# Substitutions in a nanobody directed at a cupredoxin-like domain

## The starting design

The starting design is a 113-residue nanobody (VHH) set against an EfeO-type cupredoxin-like domain-containing protein from Chloroflexota. Every structure and binding outcome here is predicted by computation; none is measured. Residues are numbered sequentially along each chain, not by an antibody convention.

Target: MKRWVMAGILGGAIAAAAACGTTAESDSEASQPADVVIHVSLKNVRFTPSVIDIPAGKTVRINVTNHDATEHDLLVHDLKIEKLGAATGAHHAGATENMLVVHTAANGSGSITFRADEKGTYAFNCTIPGHKDAGMVGTLTVS

Starting nanobody: QVQLQESGGGLVQAGGSLRLSCAASGNTSGLDLMGWYRQAPGKEREFVAAIRSDGIAVYADSVKGRFTISRDNAKNTVYLQMNSLKPEDTAVYYCASLANGYWGQGTQVTVSS

Predicted complex (target, then binder):
């Protein structure tokens, strides 16, 4: 049966769809040049890594992947940035153009490319109610 | 999908105690950080306590020393022992699976002065 065998091979398009999913994750989030790329995983109401070091005055990209079935964000307090392109991810209410924040939907992702000039150590946390208190916190150092 | 069912709420006089229970059912594999929130009338829902599957617990400052969270992993049940209750502890108490965003329907705790 010549035709039903070809249909089985064309059904292998599942690999192409899966490949699109996997390739889109990496390549689309790296669409702008950056001097430093940081990957942050959100899982079990925690940031990994929870300690981040970035260079002052350089182009930095932070890519956030949310593995939890609830929304999360990453908000860095008191740090002013210059955004270098549009951030991606879920919309964060109250975000301003100089805030370092990435919001992710459940099982989603987000990205921000930016420059920070003011050296120092800055706290960050998830602002979803109760997540900070449950330990979803970290520190970011600009040096 | 997980279902969370609270029980143990009620009316108690100030200085009294209550024990809340939260039974989880359905696909409970992968549940780790479980906890309690509460919401008083006209207020935002606030964090009370959470416990990891390994037994490590965290508490809101307002309840430290008075409340104890515990769990029985074999029964998929989380407990909140509430001692030295105050009128300001009056709220609907919600069980939650924090990483999954699952919520129970809540149980009323009323502390009379």
């Amino acid at each position: 049966m010549k035709r039903w065998v070809m249909a089985g091979i064309l059904g292998g398009a599942i690999a192409a769809a899966a490949a699109c999913g996997t390739t889109a994750e990496s390549d689309s989030e790296a669409s702008q040049p950056a001097d430093v790329v940081i990957h942050v995983s959100l899982k079990n109401v925690r940031f990994t890594p929870s300690v981040i070091d970035i260079p002052a005055g350089k182009t930095v990209r932070i890519n956030v992947t949310n593995h939890d079935a609830t929304e999360h964000d990453l908000l860095v307090h008191d740090l002013k940035i210059e955004k270098l392109g549009a951030a991606t991810g879920a919309h964060h209410a109250g975000a301003t153009e100089n805030m370092l924040v990435v919001h992710t939907a459940a099982n989603g992702s987000g990205s921000i490319t930016f420059r920070a000039d003011e050296k120092g150590t800055y706290a960050f946390n998830c602002t979803i109610p109760g997540h900070k208190d449950a330990g979803m916190v970290g520190t970011l150092t600009v040096s | 999908q997980v279902q969370l069912q609270e029980s143990g709420g009620g009316l108690v006089q100030a200085g009294g105690s209550l024990r809340l229970s939260c039974a989880a059912s359905g696909n409970t594999s992968g549940l780790d950080l479980m906890g309690w929130y509460r919401q008083a009338p006209g207020k935002e829902r606030e964090f009370v306590a959470a416990i990891r599957s390994d037994g490590i617990a965290v508490y809101a400052d307002s309840v430290k020393g008075r409340f104890t969270i515990s769990r029985d992993n074999a029964k998929n049940t989380v407990y909140l022992q509430m001692n030295s209750l105050k009128p300001e502890d009056t709220a609907v108490y919600y069980c939650a699976s924090l990483a999954n965003g699952y919520w129970g329907q809540g149980t009323q705790v009323t502390v009379s002065s």

The nanobody uses both its framework and its loops. Framework Tyr37 hydrogen-bonds to the backbone of target Pro129 and rests against Pro129 and Gly130, while Phe47 covers target Gly130 and Asp133. Leu33 in CDR1 meets target Val45. In CDR2, Val58 lies against target Ala134, and Arg52 sits near the similarly charged target Arg46. Ala99 in CDR3 contacts target Asp68 and shares a main-chain hydrogen bond with target Ala69.

Each variant is built on and compared with the best design so far, called the template. All substitutions are in the nanobody.

## R52D and A99L

The R52D/A99L variant's predicted affinity for the target falls sharply. Aspartate might be expected to complement target Arg46 better than arginine does, while leucine adds bulk beside target Asp68. The complex has no reliable placement, however, and the two effects cannot be separated.

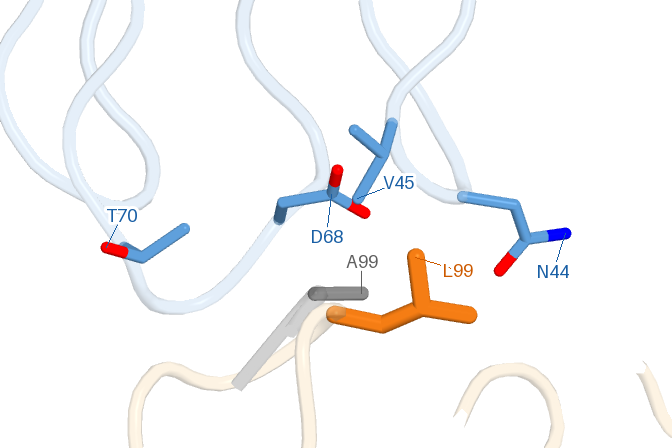
A99L, overlaid on the template's pose near target Asn44, Val45, Asp68 and Thr70, with the old side chain gray, the new one orange and target residues blue. Only one of the repeated predictions is pictured each time, with dashes for its possible hydrogen bonds; the text follows the consensus of the predictions, so the two can differ.

## A99L

On its own, A99L seems to hurt predicted binding badly, again leaving the binding mode uncertain. Ala99 lies close enough to target Ala69 for their backbones to hydrogen-bond. Such a close approach probably leaves little room for leucine's branched side chain.

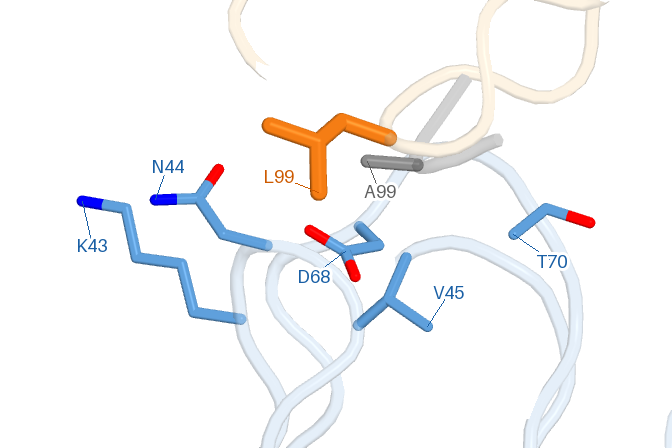
A99L, overlaid on the template's pose near target Lys43, Asn44, Val45, Asp68 and Thr70.

## L98D and N100Y

Here L98D and N100Y are examined together. Predicted binding is greatly diminished, and no dependable pose emerges. In the template's CDR3, Leu98 grazes target Val45, Thr70, His131 and Ala134, and Asn100 grazes target Ala69 and Thr70. A charge in the partly nonpolar surroundings of position 98 could be costly, as could a large ring at position 100.

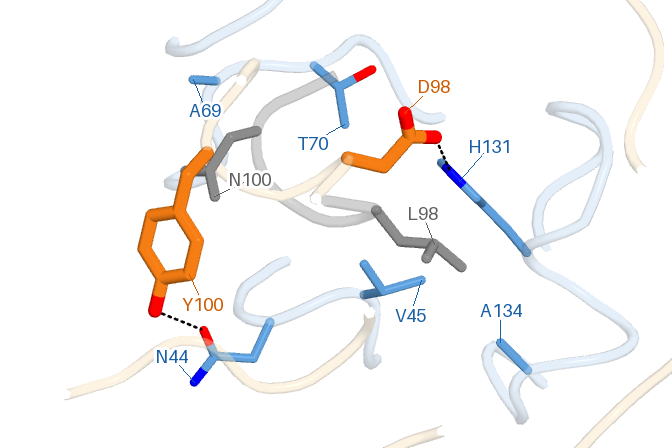
L98D and N100Y near target Val45, Ala69, Thr70, His131 and Ala134.

## L33G

The outcome of L33G is a large loss of predicted binding, with no well-defined complex. Glycine has no side chain to replace leucine's contact with target Val45, and it may also loosen CDR1. This hydrophobic pairing appears to matter.

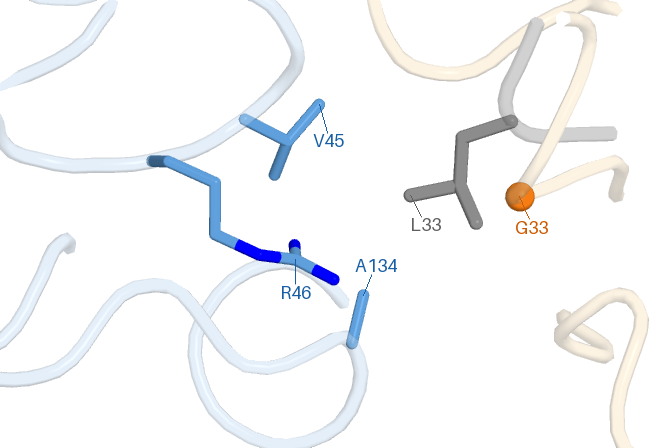
L33G beside target Val45, Arg46 and Ala134.

## S29F and A99P

With S29F and A99P, the nanobody is likely a poorer binder than the template, and its modelled position is uncertain. Ser29 in CDR1 has no consistent target contact to lose. Proline restricts the backbone and lacks an amide hydrogen, so it could disturb the pairing of position 99 with target Ala69, although S29F may also contribute.

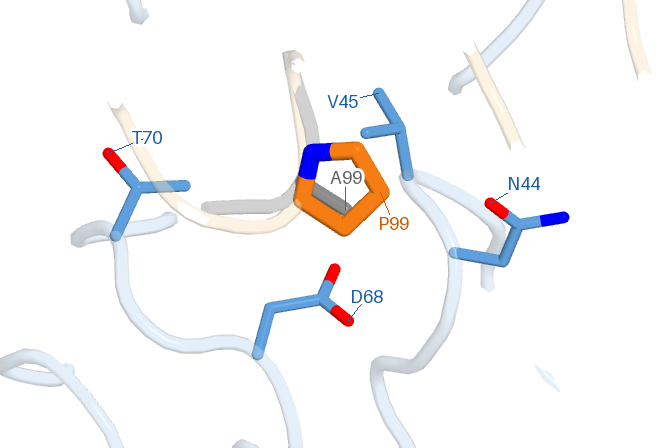
A99P near target Asn44, Val45, Asp68 and Thr70.

## L98V and A99S

Following L98V and A99S, the nanobody is predicted to bind much more weakly and finds no clear pose. Both changes are modest. Valine shortens the reach toward target Val45 and His131, and serine places a hydroxyl where alanine's methyl meets target Asp68. Either could be responsible, but this stretch of CDR3 appears sensitive to more than added bulk.

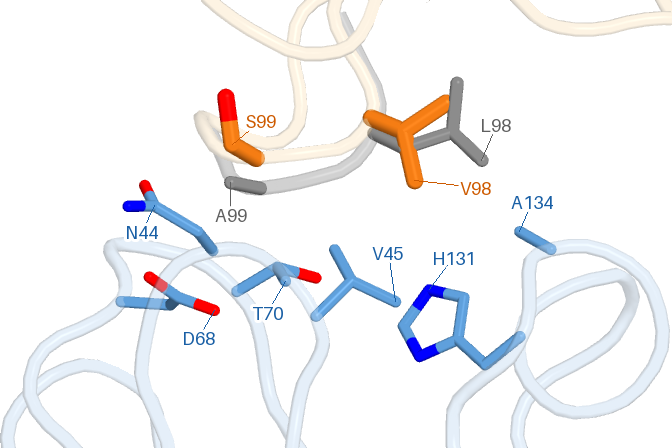
A99S and L98V, overlaid on the template's pose near target Val45, Asp68, Thr70 and His131.

## A99K

The A99K variant's predicted affinity drops steeply. Lysine could in principle pair with target Asp68, yet no credible complex forms in the model. Together with the leucine, proline and serine variants, this suggests that the site favors a small, nonpolar side chain on an undisturbed backbone.

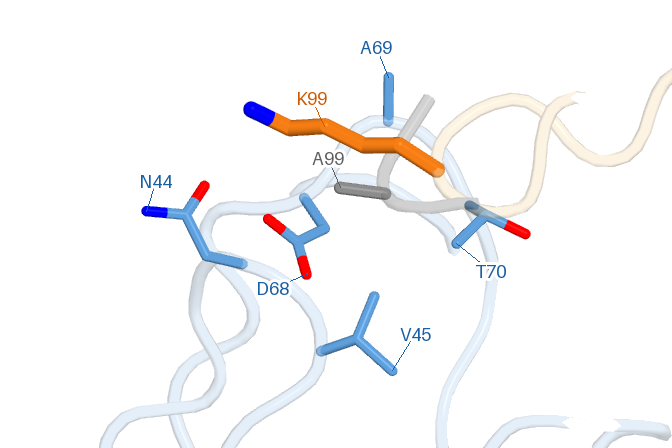
A99K near target Asp68, Ala69 and Thr70.

## I56F

I56F seems to help predicted binding. Neither isoleucine nor phenylalanine at this CDR2 position touches the target consistently, so direct contacts do not explain the gain. The ring may act indirectly by settling the loop that carries Arg52. This variant becomes the template.

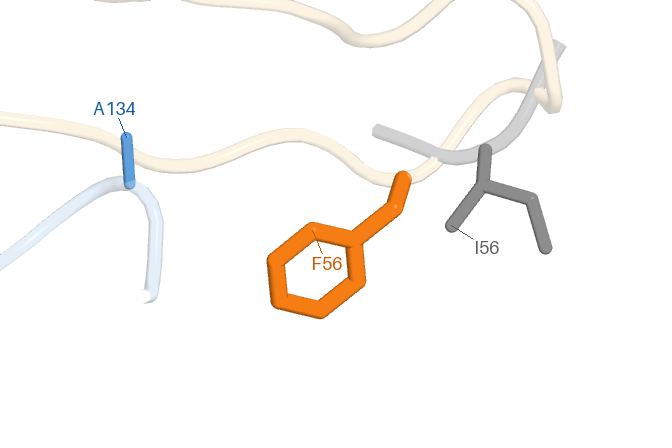
I56F, shown with target Ala134.

## L98R

Here L98R is examined. Modelled binding is severely reduced, and the nanobody has no settled position. Leu98 only brushes target Val45, Thr70 and His131, but this single substitution shows that a light contact need not mark a tolerant site. A long, charged side chain may be hard to accommodate there, or may reshape CDR3.

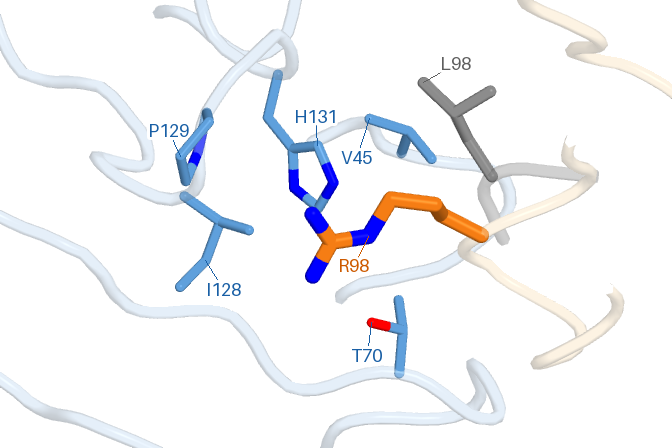
L98R, overlaid on the template's pose near target Val45, Thr70, Pro129 and His131.

## G101Q

The outcome of G101Q is a loss of predicted binding. Gly101 in CDR3 just reaches target Ala69, whereas glutamine lies against target Pro129 and hydrogen-bonds to its backbone. The pose shifts: Tyr37 gains a hydrogen bond to target Asp133, Leu98 meets target Gly130, and Ala99 gains a backbone hydrogen bond to target Thr70 but loses its contact with Asp68. The new interactions apparently fail to repay the rearrangement.

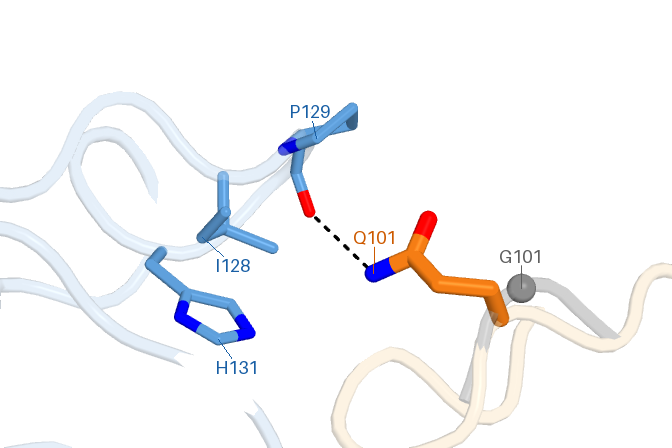
G101Q near target Ile128, Pro129 and His131, with the earlier nanobody overlaid on the new pose.

## R52Y

With R52Y, the nanobody is likely a far poorer binder than the template, and no trustworthy pose is predicted. In the current template, Arg52 lies along target Arg46 and hydrogen-bonds to the backbones of target Asn44, Val45 and Ala134. Tyrosine removes the apparent charge conflict, but its lone hydroxyl cannot match a guanidinium group's array of donors. That network probably outweighs the repulsion.

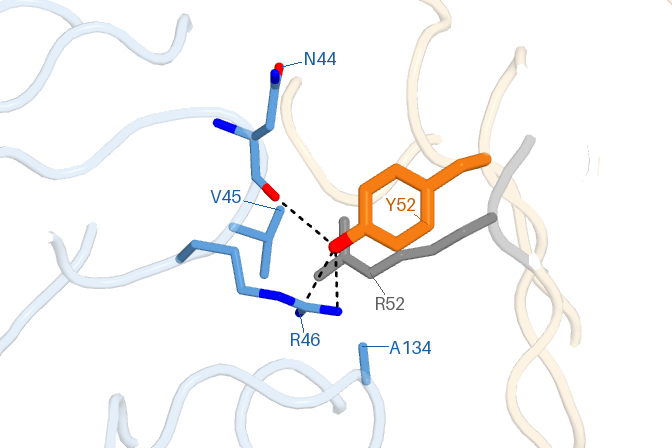
R52Y among target Asn44, Val45, Arg46 and Ala134.

## R52N and N100K

Following R52N and N100K, the nanobody is expected to bind far more weakly, and its orientation is unresolved. Asparagine can donate hydrogen bonds but is probably too short to span the target backbone groups that Arg52 reaches. Lysine adds a charge where Asn100 skims target Ala69, and its share of the loss is unknown.

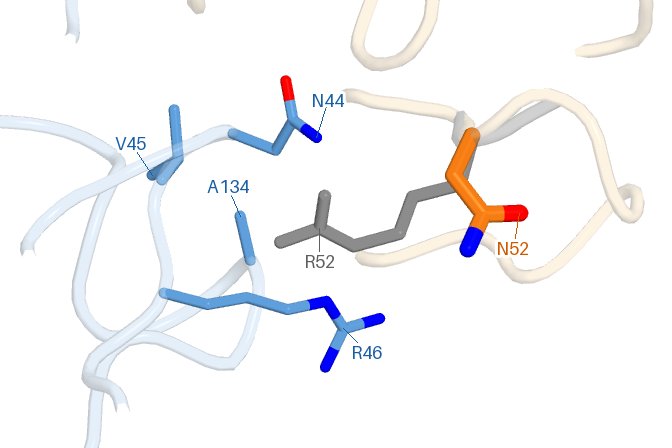
R52N, overlaid on the template's pose near target Asn44, Val45, Arg46 and Ala134.

## L33I and V58Q

The L33I/V58Q variant's predicted affinity rises substantially. Ile33 keeps the hydrophobic contact with target Val45 but gives up the one Leu33 makes with Ala134 in the template. Val58 simply rests on target Asp133 and Ala134, whereas Gln58 stays against Ala134 and hydrogen-bonds to the backbone of Asp133. The nanobody's Asp32 also comes to lie against target Asn44.

Glutamine's longer, polar side chain plausibly suits the backbone at this helical patch, and isoleucine may adjust how CDR1 sits. Neither is tested alone, so the credit belongs to the pair. Both join I56F in the template.

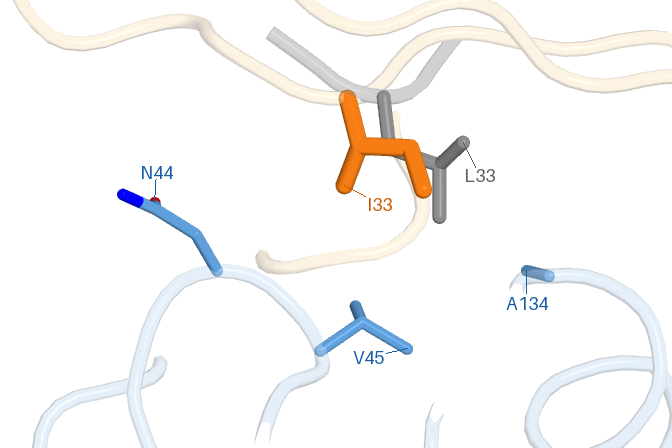
L33I near target Asn44, Val45 and Ala134.

## D32S and L98K

D32S with L98K seems very damaging to predicted binding, leaving no convincing pose. Asp32 in CDR1 now both touches and hydrogen-bonds to target Asn44, which the shorter serine may not reach. Lysine introduces charge near target Val45, His131 and Ala134, echoing L98R. Either change could account for the loss.

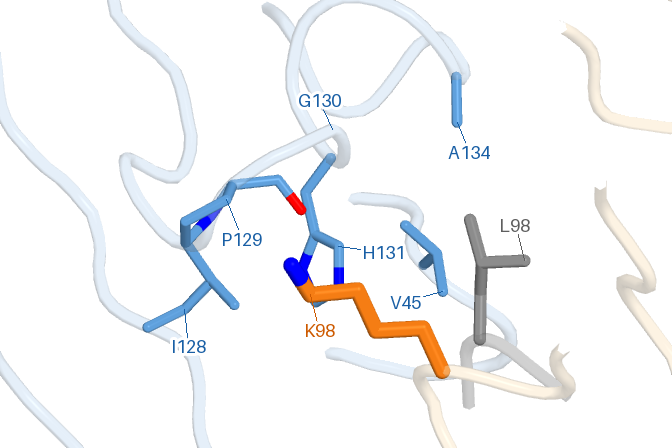
L98K, overlaid on the template's pose near target Val45, Pro129, His131 and Ala134.

## G101H

Here G101H is examined. Predicted binding is strongly diminished, and the complex is poorly defined. Gly101 makes only a glancing contact with target Thr70, too little to explain the result. Since glutamine also fares worse, CDR3 may depend on glycine's small size or backbone freedom.

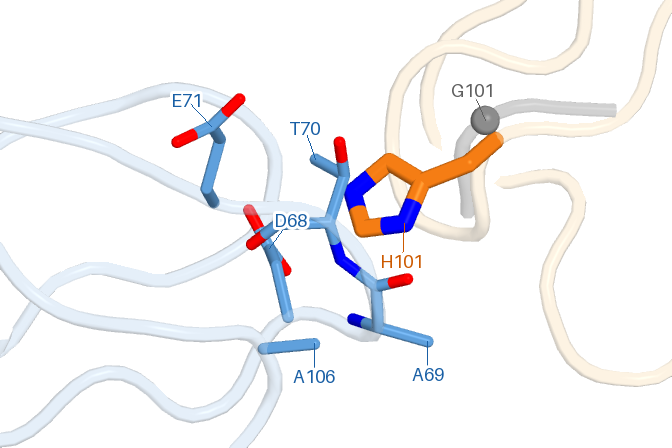
G101H, overlaid on the template's pose near target Asp68, Ala69, Thr70 and Glu71.

## R52K and N100L

The outcome of R52K with N100L is a decline in predicted binding. Lys52 retains the positive charge near target Arg46 but loses the close contact with it, along with the hydrogen bonds to the Asn44, Val45 and Ala134 backbones. Leu100 still brushes target Ala69 but no longer Thr70, and Ile33 gains a contact and a backbone hydrogen bond with target Asn44. Although the substitutions are not separated, the lost bonds suggest that charge alone cannot replace arginine's geometry.

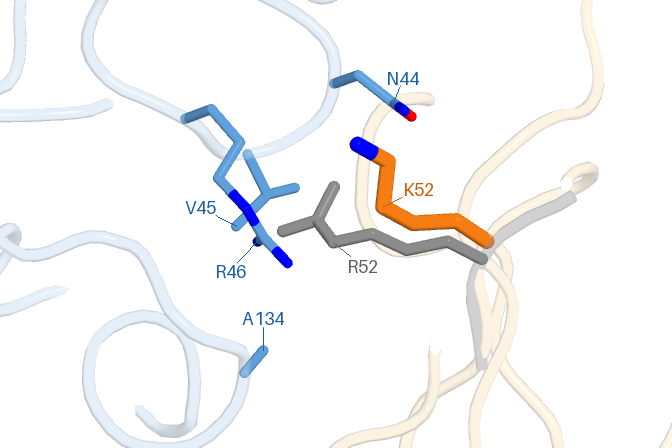
R52K among target Asn44, Val45, Arg46 and Ala134.

## L98H and N100R

With L98H and N100R, the nanobody is likely a much poorer binder than the template, with no reliably predicted pose. Histidine puts a polar ring where leucine skirts target Val45 and His131, and arginine adds length and charge near target Ala69 and Thr70. The pattern is consistent with a specific need for leucine at position 98, though N100R may share the blame.

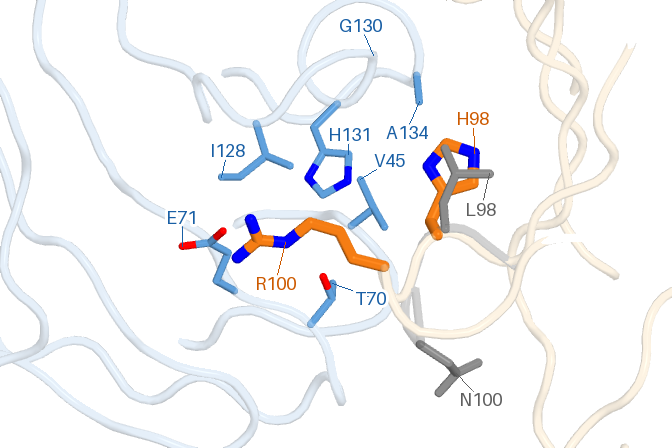
L98H and N100R, overlaid on the template's pose near target Val45, Thr70, Glu71 and His131.

## The resulting design

The best design carries L33I, I56F and V58Q. It is predicted to bind far better than the starting nanobody, and its interface is modelled with confidence.

Final nanobody: QVQLQESGGGLVQAGGSLRLSCAASGNTSGLDIMGWYRQAPGKEREFVAAIRSDGFAQYADSVKGRFTISRDNAKNTVYLQMNSLKPEDTAVYYCASLANGYWGQGTQVTVSS

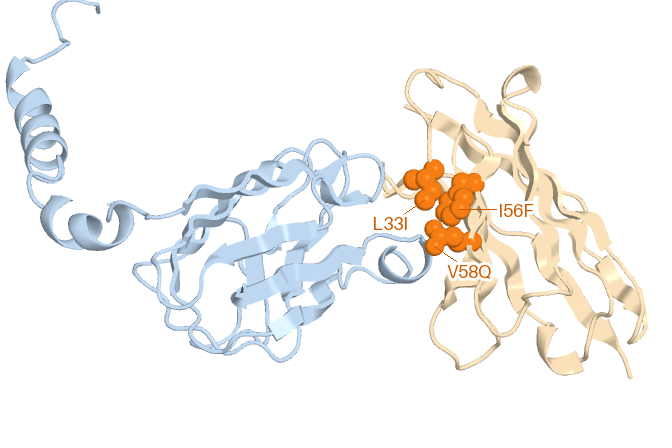
The whole final complex, with the target pale blue, the nanobody pale orange and the side chains that differ from the start as orange spheres.

## What the target wants from a binder

The predictions favor hydrogen bonds to the target's backbone, supported by closely fitted nonpolar contacts. Nanobody Arg52 is central, linking target Asn44, Val45 and Ala134 despite the nearby Arg46. Gln58 reaches the backbone of target Asp133, and Tyr37 that of Pro129. Ala99 fits against target Asp68 and pairs its main chain with Ala69 and Thr70.

Around these bonds, the models favor a branched hydrophobic residue at nanobody position 33 against target Val45, and phenylalanine at position 56, off the direct interface. Asp32 meets target Asn44, and Phe47 covers target Gly130, Asp133 and Ala134, although neither is varied alone.

The predictions disfavor replacing Arg52 merely to relieve charge repulsion, removing the side chain at position 33, enlarging Ala99 or Gly101, and putting charge at position 98. Every variant that alters the nanobody's Leu98–Ala99–Asn100–Gly101 segment fares worse, so it appears best kept intact, even where its contacts look slight.